Design review: a nanobody against a molybdopterin synthase sulfur carrier subunit

A tyrosine on a helix near the N-terminus marks this site on the molybdopterin synthase sulfur carrier subunit from Chloroflexota. All structures and binding changes here are computed rather than measured.

Target: MAIVFVPYALRKYCEDKNIVEISGKTLGELIDNLESRYPGTKAHLLEEGSIKPGVAAVVNHTTTRKGLLEKIDDDSEIHFINAVSGGSI

Starting nanobody: QVQLVESGGGLVQAGGSLRLSCAASESAFSSYAMGWFRQAPGPEREFVATISASGGNTYYRNSVKGRFTISRDNAKNTVYLQMNNMKPEDTAVYYCAAEEVLPSLPFSTYYYWGQGTQVTVSS

The two are predicted to dock like this:
Amino acid sequence: MAIVFVPYALRKYCEDKNIVEISGKTLGELIDNLESRYPGTKAHLLEEGSIKPGVAAVVNHTTTRKGLLEKIDDDSEIHFINAVSGGSI
Amino acid sequence: QVQLVESGGGLVQAGGSLRLSCAASESAFSSYAMGWFRQAPGPEREFVATISASGGNTYYRNSVKGRFTISRDNAKNTVYLQMNNMKPEDTAVYYCAAEEVLPSLPFSTYYYWGQGTQVTVSS
Repeated sequence: MAIVFVPYALRKYCEDKNIVEISGKTLGELIDNLESRYPGTKAHLLEEGSIKPGVAAVVNHTTTRKGLLEKIDDDSEIHFINAVSGGSI
Repeated sequence: QVQLVESGGGLVQAGGSLRLSCAASESAFSSYAMGWFRQAPGPEREFVATISASGGNTYYRNSVKGRFTISRDNAKNTVYLQMNNMKPEDTAVYYCAAEEVLPSLPFSTYYYWGQGTQVTVSS
């Protein structure tokens, strides 16, 4: 199971938890499983089948380059951040 | 601004126990979710445990479940990590973290970090 760090925007859909454990072999599958467990979450992350403009997904400290095809392992750390603030500094 | 100071690190034999403490300087400590992270020799910190501001929700990395317990004392502005049945792979610098959530930045999560405390588990 991956470790999903729940951003503020999703907290009300995730029982106000700051972390949830979600399965998935890819980021796309993980987001589908997140929606199944916590309805309403996917609409904040995806638009027309891709990650929403202005949202970046981070897998194990690296912003995804493969988007929804990014591979996910057990204990992978998943963050969703603002794309404008997602660069290094 | 939150300042965090870890203590309680040291050398422990495999199978032994150690308790880490993290004292916070911020009077609004009770409003922060708190966590423990660790960094072994290598490039990345890894998540260990988190506790909600109220103390009602905890989560652990799978490799430490059943061995480690996070707790907090909001009256003392302190978070704890009880580490039991320790293993050599638990050897790391352990960092306390306070999560700051900014409603104006709904997809941003910021951490305040302590300086770290070394934990070494000998075989």

Numbering is sequential along each chain, without an antibody scheme. Initially, the binder's CDR3 loop lies against that tyrosine, target Tyr8, and reaches target Arg11 and Asn82. CDR2 and the framework cover the target strands bearing Ile3, Phe5, Ile19, Glu21 and Glu77. Every mutation is in the binder and is made on the parent sequence, the best design so far.

1. Carrying Glu99→Asp and Ser108→Thr in CDR3, the binder is predicted to bind much worse than the parent sequence. Glu99 forms a salt bridge with target Arg11, while Ser108 only grazes target Asn82. The mutant cannot be placed reliably. Aspartate keeps the charge but may be too short for the bridge, though neither mutation is tested alone.

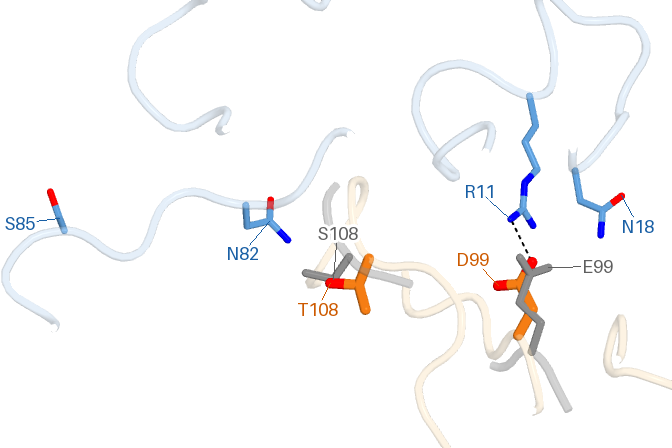
Glu99→Asp and Ser108→Thr near target Arg11 and Asn82, with old side chains gray, new ones orange and target residues blue. Throughout, dashed lines are the polar contacts of just the one model drawn; the text follows the consensus of the predictions, so the two can differ.

2. For Glu99→Arg with Phe107→Gly, the computed call is strongly unfavorable. Phe107 in CDR3 fills a largely hydrophobic target pocket that includes Pro7, Ala9, Val55, Phe80 and Ile81. No dependable complex emerges, plausibly because glycine empties the pocket and arginine sets a positive charge against target Arg11.

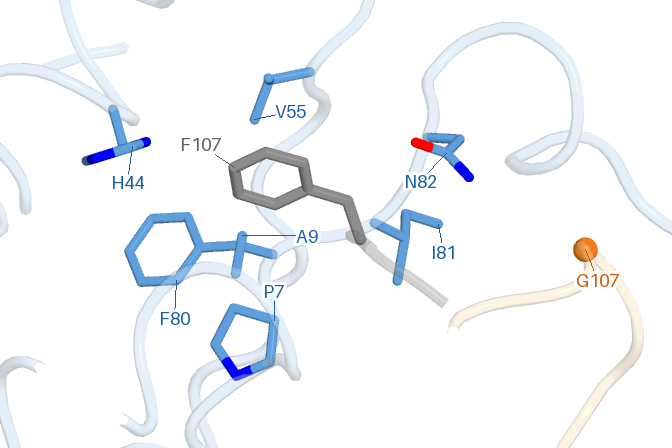
Phe107→Gly, overlaid on the parent's pose, with target Pro7, Val55, Phe80 and Ile81.

3. With the parent sequence as the baseline, Ala33→Thr in CDR1 plus Phe107→Val lowers predicted affinity. Valine keeps part of the pocket but loses target Pro7, Ala9, His44 and Leu45. The binder shifts, and its Pro106 loses backbone hydrogen bonds to target Tyr8 and Ala9. New contacts, including a hydrogen bond from Thr33 to target Arg11, apparently do not compensate.

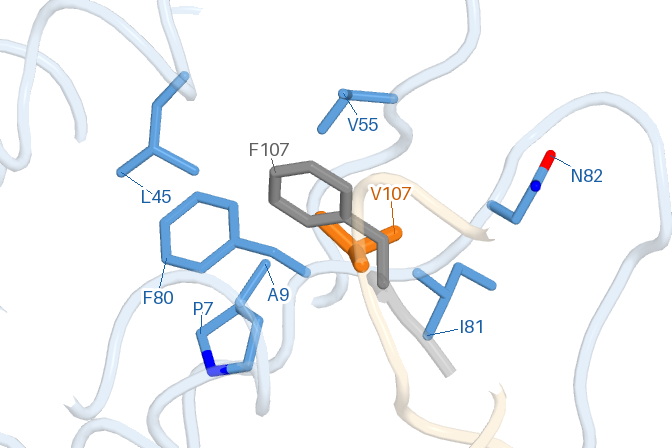
Phe107→Val among target Pro7, Ala9, Val55, Phe80 and Ile81.

4. Per the model, Pro103→Asp with Phe107→Arg probably impairs recognition severely. Pro103 in CDR3 rests against target Tyr8 in the parent, and the mutant has no trustworthy placement. Both mutations put charges at nonpolar contacts, where shedding water is likely to be costly.

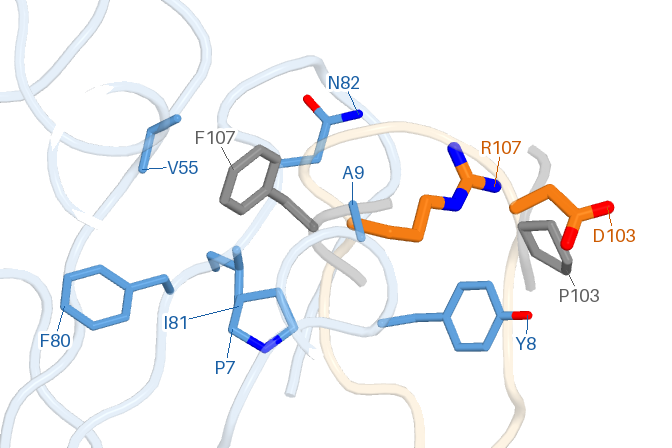
Pro103→Asp and Phe107→Arg with target Tyr8, Val55 and Phe80.

5. Calculations indicate that Ala53→Pro with Tyr59→Asn, both in CDR2, favors complex formation, and this mutant becomes the parent sequence. Asn59 keeps the contact with target Ile19 and the hydrogen bond to Glu21 but gives up Ile3. Binder Asn62 gains a hydrogen bond to the backbone of target Met1. Position 53 makes no lasting contact either way, although proline may stiffen the loop. The contacts do not clearly explain the gain.

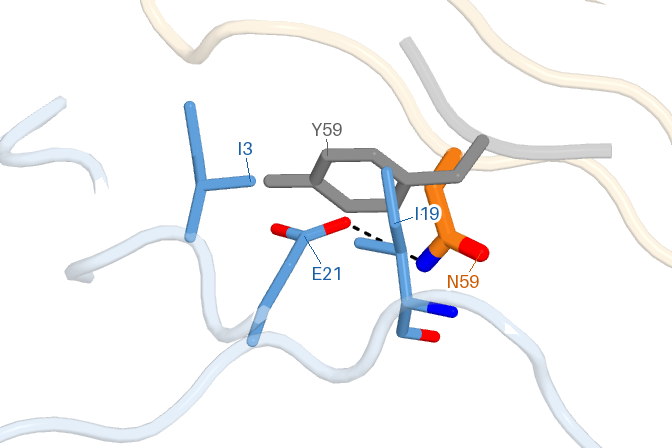
Tyr59→Asn beside target Ile3, Ile19 and Glu21.

6. The predicted effect of Thr50→Val in CDR2 with Leu105→Ser in CDR3 is highly detrimental. Valine still touches target Ile19 but lacks the hydroxyl that bonds to target Asn18. The salt bridge from binder Arg61 to target Glu77 also disappears. Position 105 only brushes target Asn82 before and after, so the lost polar contacts are a plausible cause.

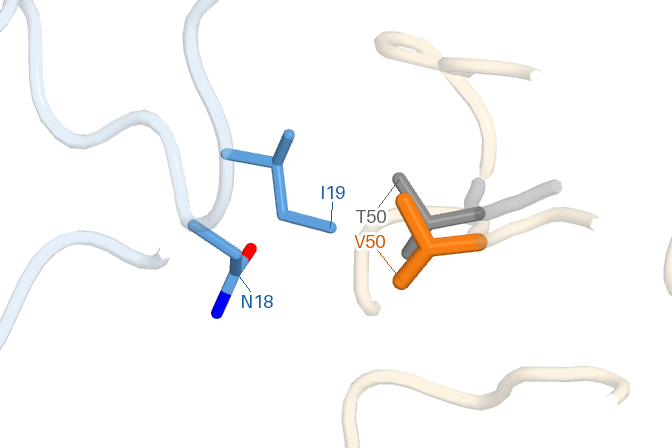
Thr50→Val beside target Asn18 and Ile19.

7. Carrying Asn59→Leu, the binder is expected to bind much like the parent sequence, which is retained. Leucine lies against target Ile19, Val20 and Glu21 but cannot hydrogen-bond to Glu21, and binder Phe47 loses its packing against target Glu77. The added nonpolar contact may offset these losses.

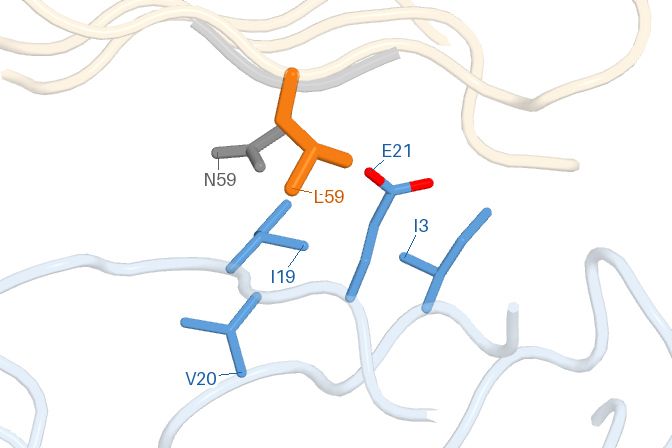
Asn59→Leu with target Ile19, Val20 and Glu21.

8. For Asn59→Lys with Phe107→Met, the modelled verdict is strongly unfavorable. Lysine loses the hydrogen bond to target Glu21 and forms no salt bridge in its place. Methionine loses target Ala9 and Phe80, although new hydrogen bonds to the target backbone appear nearby. A flexible chain may fill the pocket less well than a ring, but either mutation could be responsible.

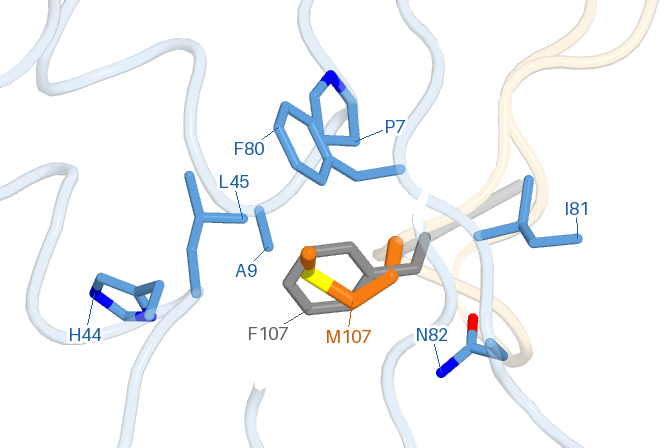
Phe107→Met among target Pro7, Ala9, Phe80, Ile81 and Asn82.

9. Relative to the parent sequence, Phe107→Tyr raises predicted affinity and is carried forward. The ring stays in the pocket, trading target Pro7 and Phe80 for His44 and Leu45, and tyrosine hydrogen-bonds to the His44 backbone. Binder Leu105 now packs against target Asn82, and binder Ser108 forms hydrogen bonds with it. This single mutation suggests that the pocket suits an aromatic ring with a polar tip.

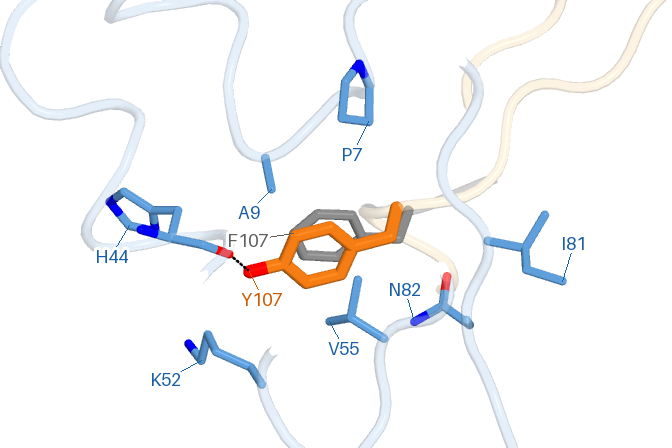
Phe107→Tyr with target Ala9, His44, Val55 and Asn82.

10. Per the model, Ala33→Gly with Glu99→Pro probably weakens recognition greatly. Ala33 has only marginal contact with target Asn18, whereas Glu99 holds the bridge to target Arg11. The mutant finds no convincing pose. Proline removes the charge and may also distort CDR3.

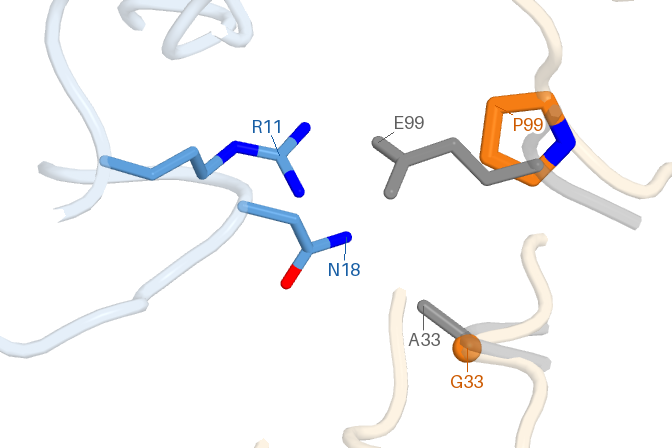
Ala33→Gly and Glu99→Pro, overlaid on the parent's pose, with target Arg11 and Asn18.

11. Calculations indicate that Pro106→Asn with Tyr107→Val strongly disfavors complex formation. In the parent, Pro106 pairs its backbone with target Tyr8 and Ala9 while Tyr107 occupies the pocket. The mutant's placement is uncertain, perhaps because the loop loses both rigidity and its anchoring ring.

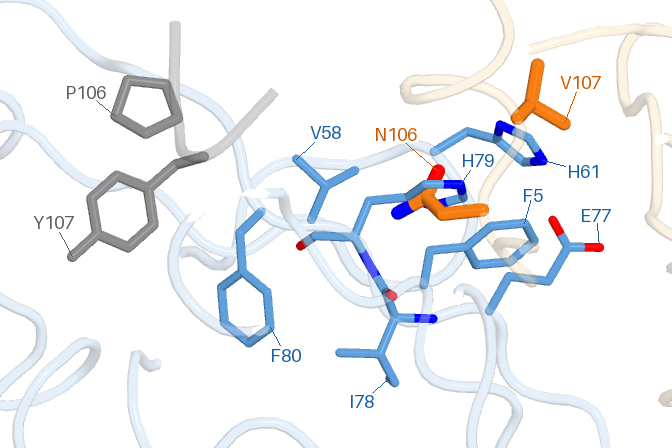
Pro106→Asn and Tyr107→Val, overlaid on the parent's pose, with target Phe5, His79 and Phe80.

12. The computed effect of Thr50→Ala with Leu105→Ile is highly detrimental. Alanine loses the hydrogen bond to target Asn18 and scarcely reaches Ile19. Ile105 still meets target Asn82, but the binder shifts and its Tyr107 and Ser108 lose their hydrogen bonds to that residue. As in mutant 6, the Thr50 hydroxyl is a suspect, though position 105 changes in both.

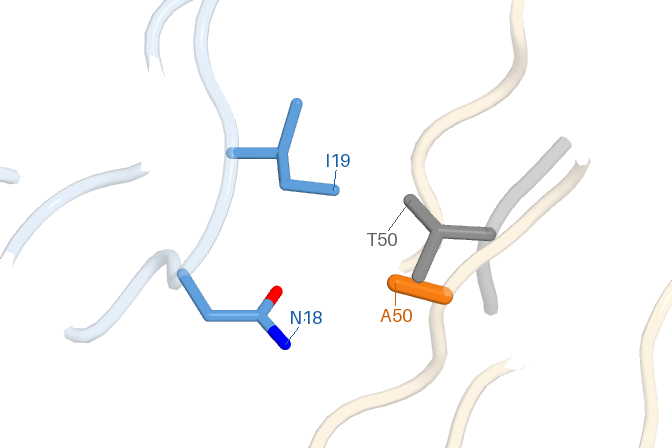
Thr50→Ala beside target Asn18 and Ile19.

13. Carrying Glu99→Asp and Pro103→Val, the binder is predicted to bind far worse than the parent sequence. The original residues engage target Arg11 and Tyr8, respectively, and the mutant yields no reliable structure. This echoes mutant 1 and suggests that glutamate's length matters, although losing the proline may contribute.

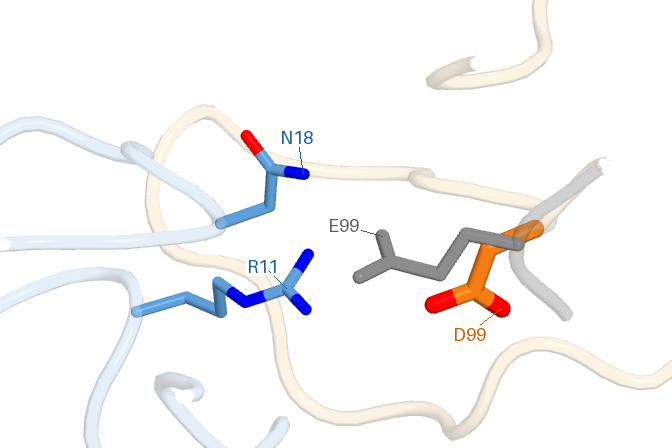
Glu99→Asp, overlaid on the parent's pose, with target Arg11 and Asn18.

14. For Leu105→Phe with Thr109→Ile in CDR3, the predicted call is favorable, and both enter the parent sequence. Thr109 merely skims target Val6 and Pro7, whereas isoleucine packs against target Phe5 and Pro7. Phe105 stays on target Asn82. Binder Glu99 adds a hydrogen bond to target Asn18, and binder Tyr107 reaches target Phe80. Better cover of the nonpolar patch is a likely reason, but the credit cannot be divided.

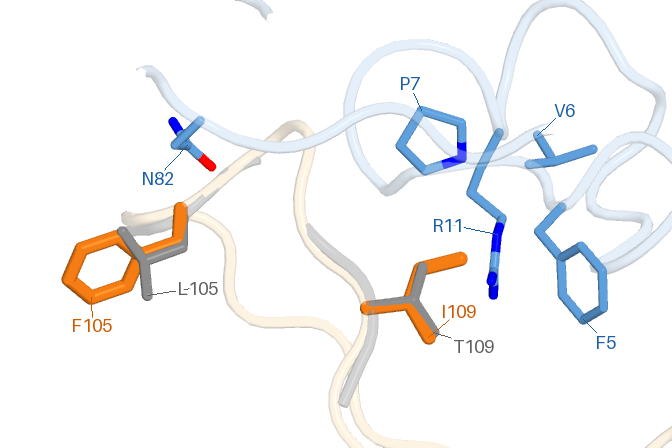
Leu105→Phe and Thr109→Ile with target Phe5, Pro7 and Asn82.

15. Against the parent sequence, Asn57→Thr in CDR2 keeps predicted affinity about at baseline and is not adopted. Asparagine only grazes target Lys17, and threonine makes no persistent contact, so little seems to be at stake.

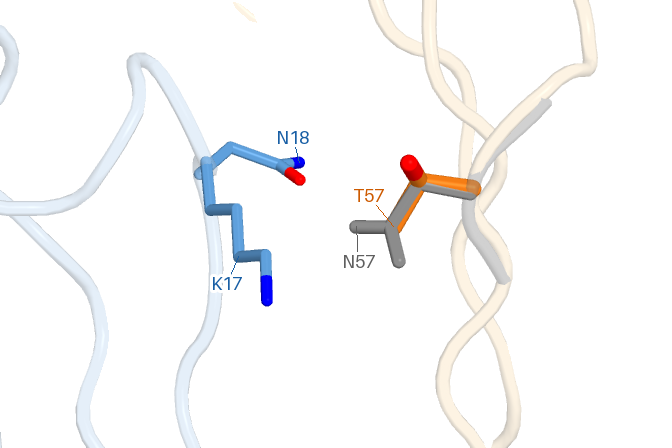
Asn57→Thr near target Lys17 and Asn18.

16. Per the model, Asn59→Tyr probably leaves recognition intact, and the parent sequence stands. Tyrosine regains target Ile3 and keeps the hydrogen bond to Glu21, while binder Asn62 loses a backbone hydrogen bond to target Asp75. This neutral reversion hints that mutant 5 owes its gain to Pro53, although the surrounding sequence now differs.

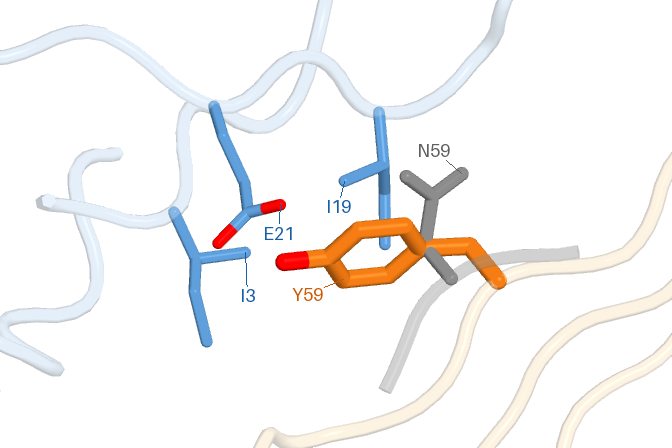
Asn59→Tyr beside target Ile3, Ile19 and Glu21.

The best design is mutant 14, which combines Ala53→Pro, Tyr59→Asn, Leu105→Phe, Phe107→Tyr and Thr109→Ile. It is predicted to bind far better than the starting nanobody, with a confidently modelled interface.

Final design: QVQLVESGGGLVQAGGSLRLSCAASESAFSSYAMGWFRQAPGPEREFVATISPSGGNTNYRNSVKGRFTISRDNAKNTVYLQMNNMKPEDTAVYYCAAEEVLPSFPYSIYYYWGQGTQVTVSS

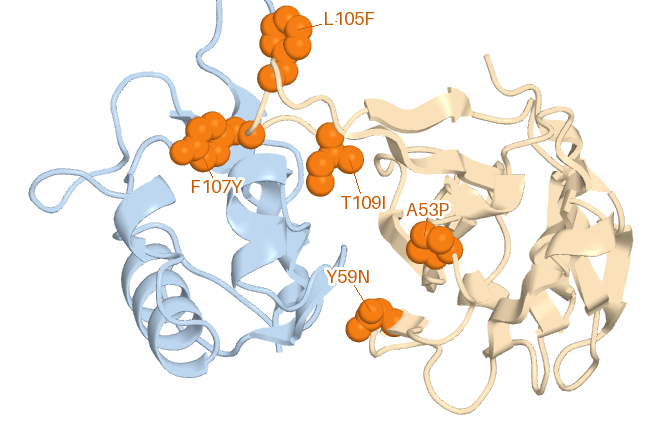
The final complex, with the target pale blue, the binder pale orange and side chains that differ from the start as orange spheres.

The predictions favor an aromatic residue at binder position 107, preferably tyrosine, which fills the pocket and bonds to the backbone of target His44. They also favor keeping binder Glu99 for target Arg11, Thr50 for target Asn18, and Pro103 and Pro106 against target Tyr8 and Ala9, although that evidence comes from paired mutations. Binder Phe105 and Ile109 are favored together, against target Asn82 and the Phe5–Pro7 patch. Position 59 accepts asparagine, leucine or tyrosine, and position 57 accepts asparagine or threonine. The framework contacts made by binder Phe47, Arg61 and Lys65 persist but are untested. The predictions argue against small, aliphatic or charged residues at 107, shortening or removing the acid at 99, and dropping the hydroxyl at 50.